# Replacements in a minibinder against a GspF domain

A methionine, set in a helix among other hydrophobic side chains, marks this site on a bacterial type II secretion system protein GspF domain-containing protein, with an aspartate toward either end of the patch. The binder has 65 residues and meets the site with two helices. All structures and changes in binding described here are predictions, and none has been measured.

Target sequence: MPVYTWVGRARGGEIRKGEIEAANEAQVRLQLRRLRVIPTKIKAKPKDISEYLPFLKPKIAHKDVVIFTRQFATMIDAGLPLVQGLDILAKQQENRSLQRILTEIKEDVEKGSTFAEALEKHPKLFDKLYVNMVAAGEVGGIYCYL

Starting binder: GDDDDDDDDEEELERLYYNYLAAQYFYQLYARRFRRNGGSRRARRAIRKARKLLKKMEKRFREKQ

Co-folded model of the target and the binder:
């Protein structure tokens, strides 16, 4: 249940302040009325942003996948190992959802999954044709996993 | 379900377009590495598969447009 901070005037003009637990501001006002306090300020106490994480998770745009792919292909072409390229690109992501997914892919590859297998776990970003394109490169020996 | 996300046709077109662009980057990478590797049978097979996939993705994008 949310916690509110409040400031109000008690009977006789005395200024009081405190904290009160209530479902919403209306309930805060009701409780203060029962205490014969006229509120002058009611403010919801800040919550840790992580409590909102499920509906605050950033959406990943399809353009972000393309940008990642371009940067990734450049790194692989320059000779970087797969895991190193994934680590660098994951750490550069401003989008926290994409950062998490790329980190998970890196960790899966570190545990012995192929790149294609790791991508298959995230089908909202990497559809079957994308995964099959990666798999073609694996057959061709393109990727240095190390 | 039956495409109850059909009101997302514009998002689907965007997804197809960007997936097609991403596939082009993979194809270019494979083509460059194939040239360096001297055309091994594995590399030729990979390039042929990649080109076929790229053409399939292009067809899907055009059909949706």
């Amino acid at each position: 249940m949310p916690v509110y901070t409040w400031v109000g005037r008690a009977r006789g003009g005395e200024i009081r302040k405190g904290e009160i637990e209530a479902a919403n501001e209306a309930q805060v006002r009701l409780q203060l009325r029962r205490l014969r306090v006229i509120p002058t300020k009611i403010k919801a106490k800040p919550k840790d942003i992580s409590e909102y994480l499920p509906f605050l998770k950033p959406k990943i745009a399809h353009k972000d996948v393309v940008i990642f792919t371009r940067q990734f292909a450049t790194m692989i072409d320059a000779g970087l190992p797969l895991v190193q390229g994934l680590d660098i690109l994951a750490k550069q992501q401003e989008n926290r959802s994409l950062q998490r997914i790329l980190t998970e892919i890196k960790e899966d590859v570190e545990k012995g999954s192929t790149f294609a297998e790791a991508l298959e776990k995230h089908p909202k970003l990497f559809d079957k044709l994308y995964v099959n394109m990666v798999a073609a490169g694996e057959v061709g020996g393109i990727y240095c996993y190390l | 379900g039956d495409d109850d996300d059909d009101d997302d046709d514009e998002e689907e077109l965007e997804r197809l377009y960007y997936n097609y662009l991403a596939a082009q980057y993979f194809y270019q990478l494979y083509a460059r590495r194939f040239r360096r590797n001297g055309g091994s049978r594995r590399a030729r097979r990979a390039i042929r598969k990649a080109r076929k996939l790229l053409k399939k993705m292009e067809k899907r994008f055009r059909e949706k447009q």

Replacements are always in the binder. Each design is made from the running best, initially the starting binder, and its replacements carry forward only if it takes that place.

1. Y30L/R42L/M57I alters both helices. Binder Tyr30 lies against target Met133, Gly137 and Ile142 and hydrogen-bonds to Tyr143 and the Met133 backbone. Binder Arg42 bonds to the target's Val139 backbone, and Met57 touches target Leu129. This combination is predicted to worsen binding greatly. Leu30 reaches only Ile142, Leu42 loses the backbone bond and Ile57 keeps its contact. Losing the ring at position 30 is a plausible cause, though it is not isolated.

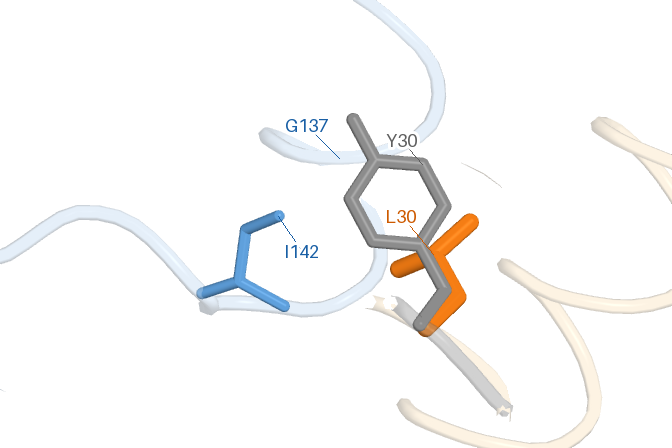
Y30L beside target Gly137 and Ile142, with the old side chain gray, the new one orange and target residues blue. Here and below, any dashes link polar atoms that lie close in one sampled model; a bond that most other predictions lack is treated as absent in the text.

2. N19E/L21K/L29H changes the first helix, where Asn19 hydrogen-bonds to target Asp127, Leu21 touches target Val66, and Leu29 rests among target Ala73, Ile76, Asp77 and Ile142. The resulting binder is predicted to engage less tightly than the running best. Glu19 puts a negative charge near Asp127, Lys21 only grazes Val66, and His29 keeps its neighbors and bonds to Asp77. Charge repulsion and poorer hydrophobic packing may outweigh that bond.

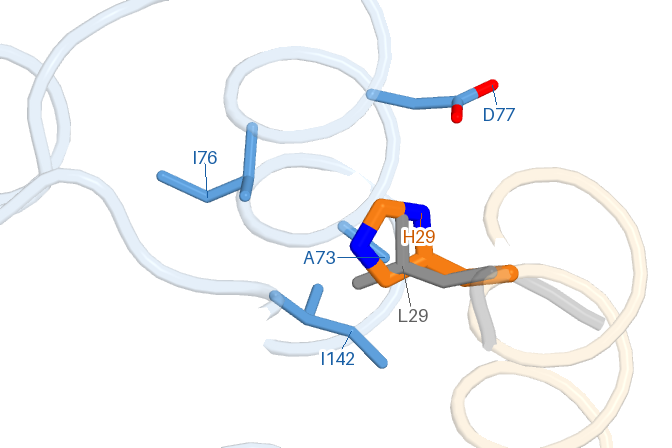
L29H among target Ala73, Ile76, Asp77 and Ile142.

3. R15H/R33L/A46K replaces Arg15, which touches target His62 and pairs with Asp127; Arg33, which meets target Ile142 and bonds to the Ile76 backbone; and Ala46, just within reach of target Ala136 and Gly140. The prediction: likely a poorer binder than the running best. His15 trades the salt bridge for a bond to the target's Lys124 backbone, Leu33 keeps only Ile142, and Lys46 meets target Val139. The lost polar interactions may contribute.

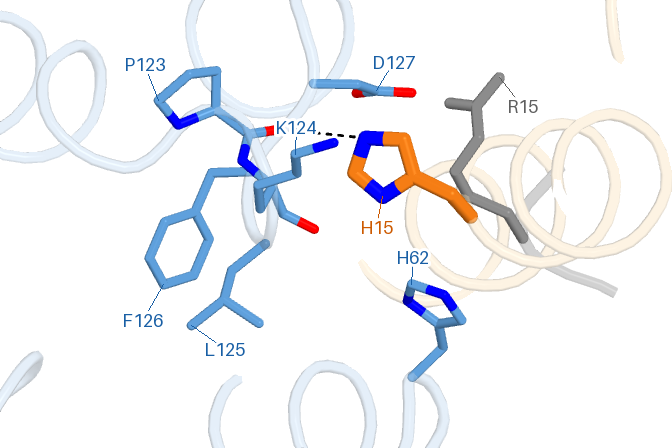
R15H with target His62 and the Pro123 to Asp127 loop.

4. L21M/R42Q/A46Q affects Leu21 on target Val66, Arg42 at the target's Val139 backbone, and the lightly engaged Ala46. What this does to predicted binding is essentially nothing. Gln42 preserves the backbone bond and Gln46 settles against target Ala136, Val139 and Gly140, while Met21 loosens from Val66. Gains and losses may cancel.

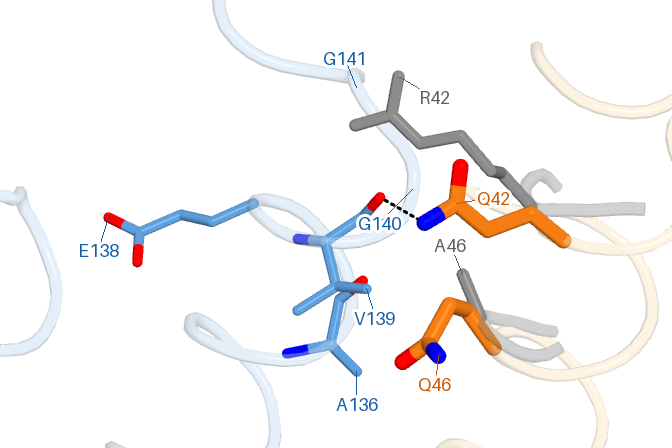
R42Q/A46Q near target Ala136, Val139 and Gly140.

5. Y25I/Y30F/K55R changes Tyr25, on target Val66 and Arg70; Tyr30, bonded to target Met133 and Tyr143; and Lys55, which has no lasting contact. In the model, these replacements tend to leave binding alone. Ile25 meets target Thr69 and Arg70, and Arg55 stays free. Phe30 lies on target Ala136, Gly137 and Ile142 without hydrogen bonds. Set beside design 1, this suggests that the ring matters more than its hydroxyl.

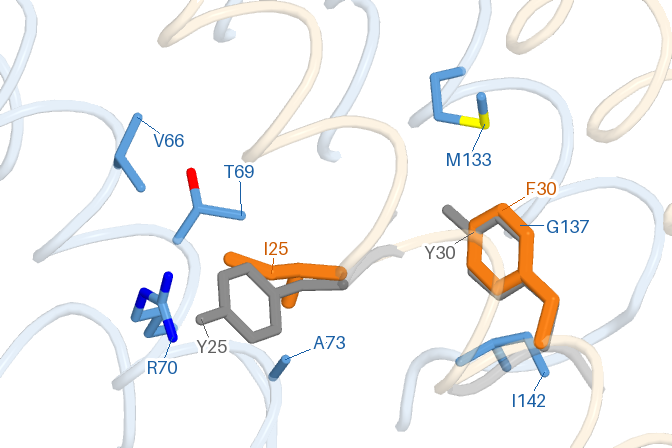
Y25I/Y30F with target Thr69, Arg70, Met133, Gly137 and Ile142.

6. R15K/Y18L/A46V replaces the arginine paired with target Asp127, the tyrosine spanning target His62, Lys63 and Val66, and the small Ala46. This binder is expected to engage as tightly as the running best. Lys15 loses the salt bridge, Leu18 retains His62 and Val66, and Val46 reaches target Gly140. A new salt bridge from binder Arg33 to target Asp77 may help compensate.

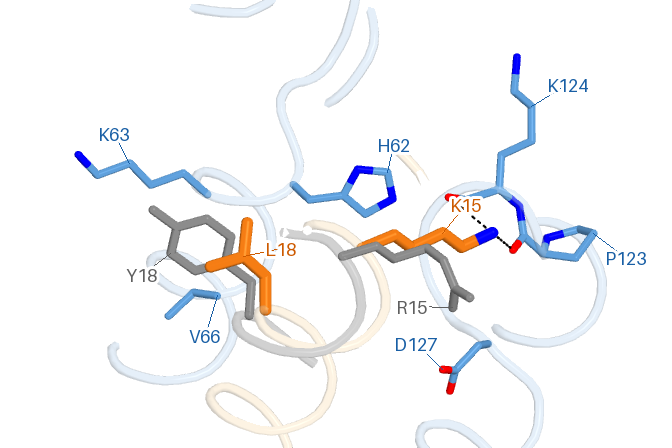
R15K/Y18L with target His62, Lys63, Val66 and Asp127.

7. Y18T/A22L/A23M shortens that same tyrosine and enlarges two alanines: Ala22, against target Thr69 and Tyr130, and Ala23, skimming target Met133. The computed result: likely a poorer binder than the running best. Thr18 keeps only target His62, Leu22 adds target Val65 and Val66, and Met23 meets target Leu129 and Met133. The binder shifts and its Arg15 loses its contacts, suggesting that the added bulk displaces a closely fitted helix.

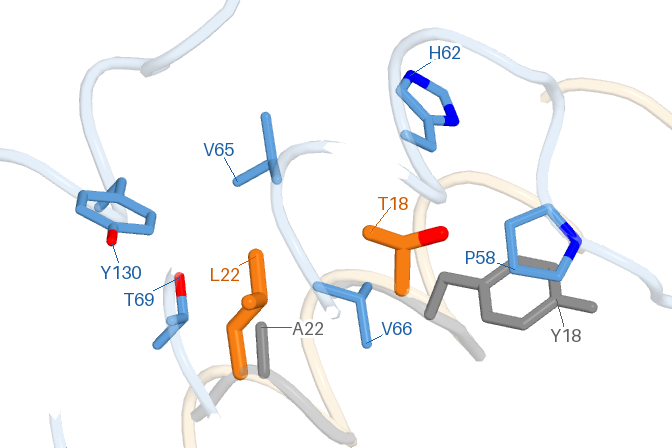
Y18T/A22L with target His62, Val65, Val66, Thr69 and Tyr130.

8. R33Q/R60F/Q65L changes Arg33, at target Ile142 and the Ile76 backbone; Arg60, on target Leu129; and the binder's free terminal Gln65. The predicted effect is to improve binding, and this becomes the running best. Gln33 keeps Ile142 and hydrogen-bonds to target Asp77, while Phe60 and Leu65 make no lasting contact. Binder Arg15 gives up its salt bridge and bonds to the target's Pro123 backbone. The glutamine's bond may help, but its share cannot be separated.

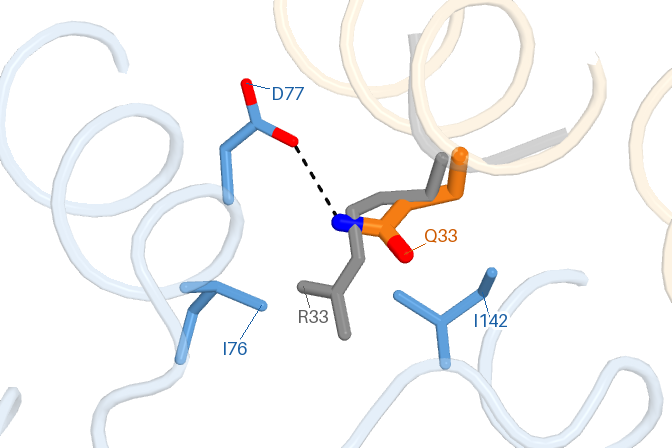
R33Q beside target Ile76, Asp77 and Ile142.

9. E12R/N19M/K56A replaces two residues without stable contacts, together with Asn19, which now bonds to the target backbone at Leu125 and Asp127 and touches Phe126 and Tyr130. The set tends to worsen modelled binding. Met19 touches target Val65, Asp127 and Tyr130 without hydrogen bonds, while Arg12 and Ala56 remain unengaged. The target loop's backbone probably needs a polar partner.

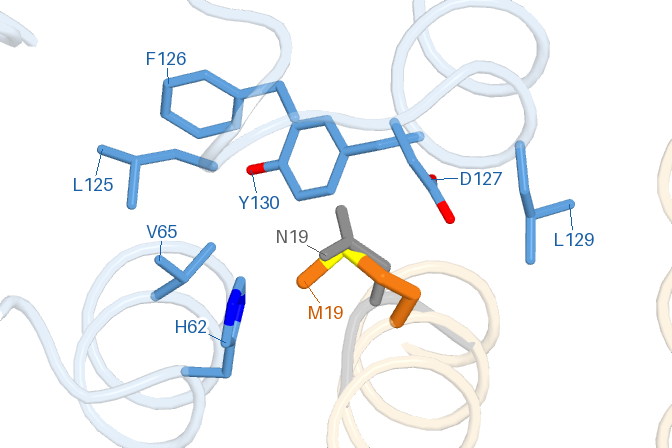
N19M with target Val65, Leu125, Asp127 and Tyr130.

10. N19Q/Y20F/Y25T lengthens the loop-binding Asn19 and changes Tyr20, on target Leu129, and Tyr25, on target Arg70. This binder is predicted to hold the target less tightly than the running best. Gln19 keeps the backbone bonds but leaves target Phe126 and Tyr130, Phe20 scarcely reaches Leu129, and Thr25 adds target Thr69. A close fit may matter here as well as hydrogen bonding.

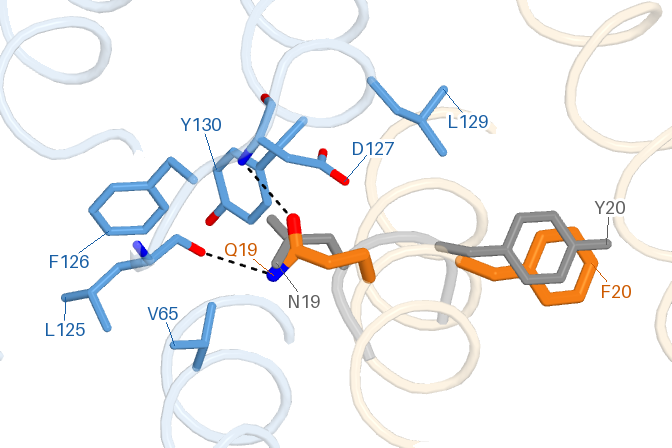
N19Q/Y20F with target Leu125, Phe126, Asp127, Leu129 and Tyr130.

11. L16A/A31V/K49E involves Leu16, against target Asp127; Ala31, off the interface; and Lys49, against target Ala136. The prediction: likely a better binder, and the new running best. Ala16 draws back from Asp127, Val31 stays clear and Glu49 still touches Ala136. The contacts do not explain the gain, although removing a greasy side chain from beside a carboxylate could help.

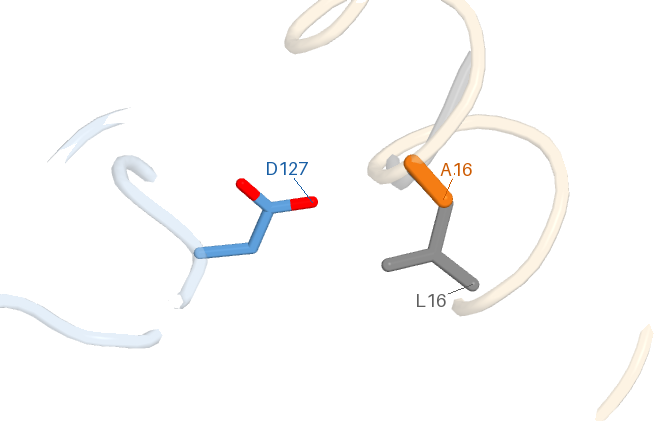
L16A beside target Asp127.

12. Y25T/L29F/Q33R changes Tyr25 on target Arg70, Leu29 in the patch around target Ala73 and Ile76, and Gln33, bonded to target Asp77. Its computed effect is to reduce binding. Thr25 adds target Thr69, Phe29 finds no new neighbors, and Arg33 returns to the Ile76 backbone. Binder Arg32 and Arg36 also lose some contact with Asp77, so a disturbed fit around that aspartate is a likely reason.

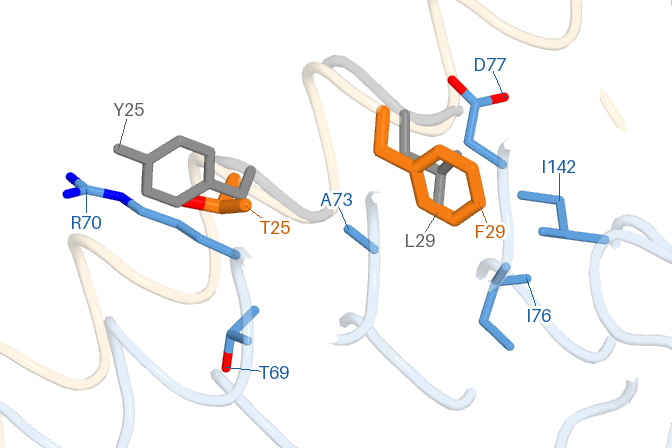
Y25T/L29F with target Thr69, Arg70, Ala73, Ile76, Asp77 and Ile142.

13. R15N/N19R replaces Arg15, against target His62 and Lys124, and Asn19, bonded to the target backbone at Leu125 and Asp127. The pair is predicted to worsen binding sharply. Asn15 keeps only His62. Arg19 forms a salt bridge with Asp127 but loses the backbone bonds, and binder Tyr20, Ala22 and Ala23 shed contacts. Arginine is probably too long here, despite its complementary charge.

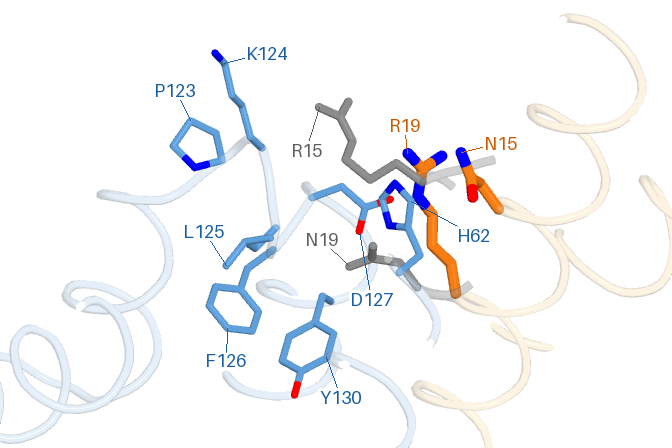
R15N/N19R with target His62, Lys124, Leu125, Asp127 and Tyr130.

14. N19Y/A23I enlarges Asn19 at the target loop and Ala23, which lies on target Leu129 and Met133. This binder is expected to engage far less tightly than the running best. Tyr19 keeps the backbone bond to target Leu125 but loses that to Asp127, and Ile23 gains no partners. Binder Glu11, Arg15 and Tyr20 lose contacts, consistent with crowding along the first helix.

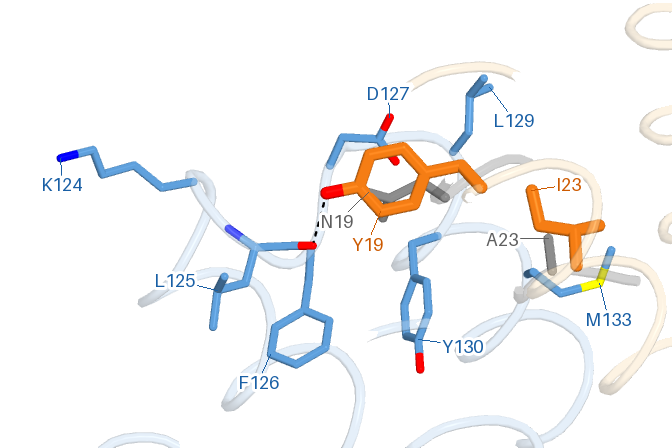
N19Y/A23I with target Leu125, Asp127, Leu129, Tyr130 and Met133.

15. R15M/I47L/R48K changes Arg15, on target His62 and Lys124, and two second-helix residues outside the interface. The modelled result: likely on par with the running best. Met15 keeps those partners and extends along target Leu125, Phe126 and Asp127, while Leu47 and Lys48 stay unengaged. Position 15 apparently does not need a positive charge.

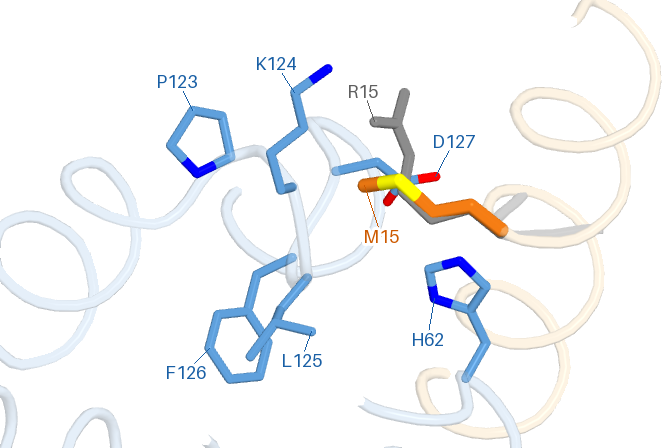
R15M with target His62 and the Pro123 to Asp127 loop.

16. E14Q/Y18F removes the charge from Glu14, beside target His62, and the hydroxyl from Tyr18, across target His62, Lys63 and Val66. This does essentially nothing to predicted binding. Both new side chains keep the same partners, suggesting that shape counts for more here than either polar group.

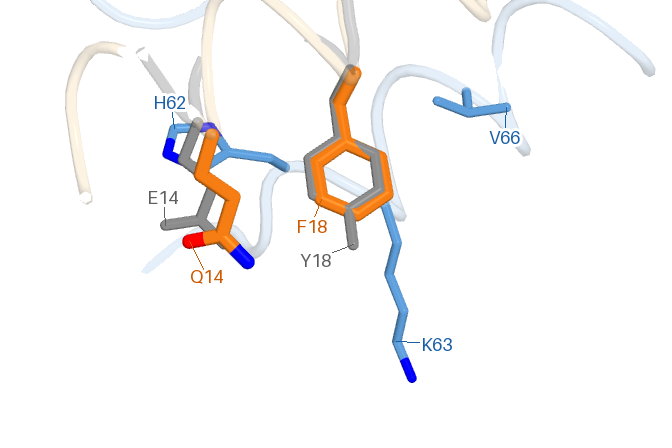
E14Q/Y18F with target His62, Lys63 and Val66.

17. R36K/A43G replaces Arg36, which forms a salt bridge with target Asp77 and bonds to its backbone, and Ala43, which brushes target Gly140. The pair tends to improve computed binding and gives the new running best. Lys36 and Gly43 reproduce the old contacts, which leaves the gain unexplained.

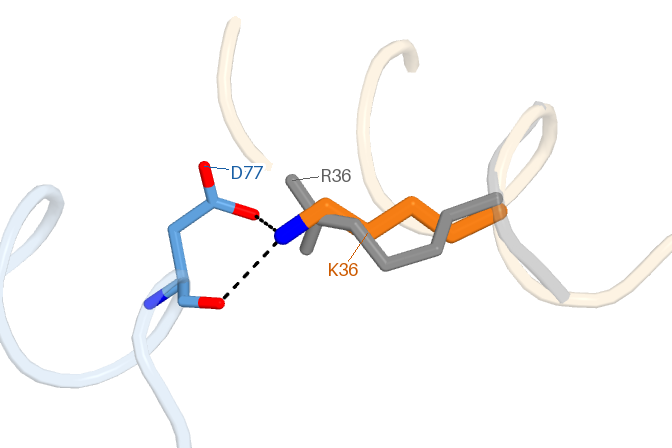
R36K beside target Asp77.

18. E14N/L21F/L53D changes Glu14 on target His62, Leu21 at the edge of target Val66, and Leu53 on target Asn132 and Met133. The binder bearing these is predicted to engage less tightly than the running best. Asn14 and Asp53 make only glancing contact, and Phe21 has no stable partner. Putting a carboxylate where leucine covered Met133 is a plausible cost.

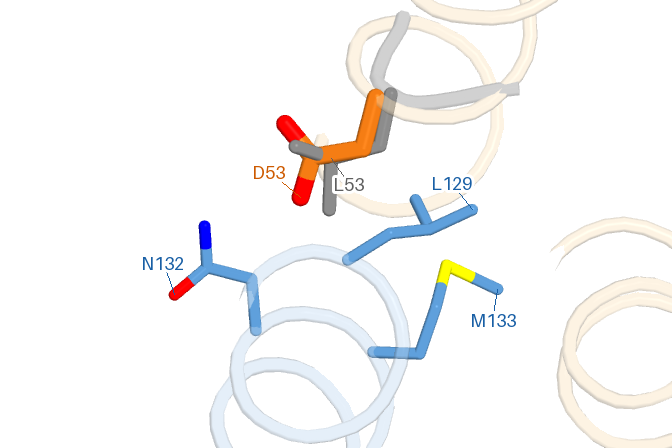
L53D with target Leu129, Asn132 and Met133.

19. Y30F/E49K/A50M alters Tyr30, bonded to target Met133 and Tyr143; Glu49, on target Ala136; and Ala50, against target Met133. The predicted effect is a large reduction in binding. Phe30 loses the hydrogen bonds, Lys49 disengages, and Met50 lies on Met133 and Ala136 while binder Phe26 loses Met133. Because Y30F is tolerated in design 5, crowding by Met50 is a reasonable suspect, perhaps compounded by the charge reversal.

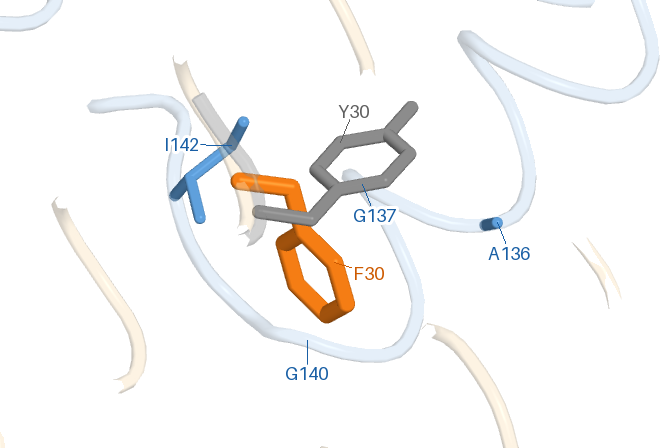
Y30F with target Ala136, Gly137, Gly140 and Ile142.

The overall best is design 17, which is predicted to bind far better than the start. It carries L16A/A31V/R33Q/R36K/A43G/K49E/R60F/Q65L, accumulated through designs 8, 11 and 17.

Final binder: GDDDDDDDDEEELERAYYNYLAAQYFYQLYVRQFRKNGGSRRGRRAIREARKLLKKMEKFFREKL

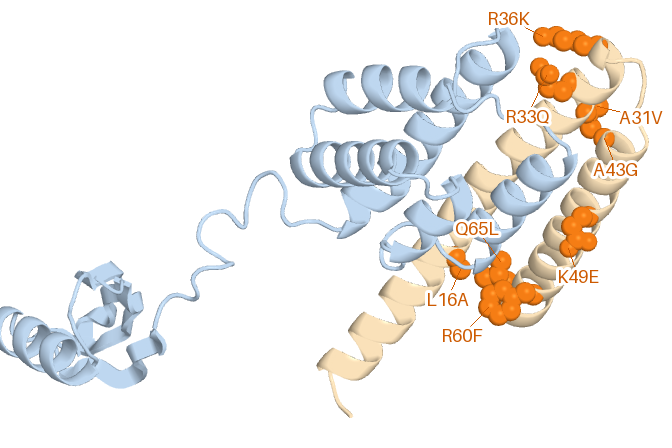
The final complex, with the target pale blue, the binder pale orange and side chains that differ from the start as orange spheres.

The predictions favor a first helix with a hydrophobic center and polar contacts on either side. Binder Phe26, never itself replaced, sits among target Thr69, Phe72, Tyr130, Met133 and Val134, supported by leucine at position 29 and an aromatic ring at 30. On one side, binder Asn19 fits the backbone of the target's Leu125 to Asp127 loop, and every design replacing it has weaker predicted binding, though always alongside other changes. On the other, binder Arg32, Gln33 and Lys36 offer target Asp77 positive charge and hydrogen bonds.

The predictions also favor alanine at the closely fitted binder positions 22, 23 and 50, and a hydrophobic residue at 53 to cover target Met133. Positions 15 and 18 appear more forgiving, accepting lysine or methionine and leucine or phenylalanine, respectively. The changes to avoid are added bulk at those alanines, a longer or charged side chain at 19, loss of the ring at 30, and an acid at 53.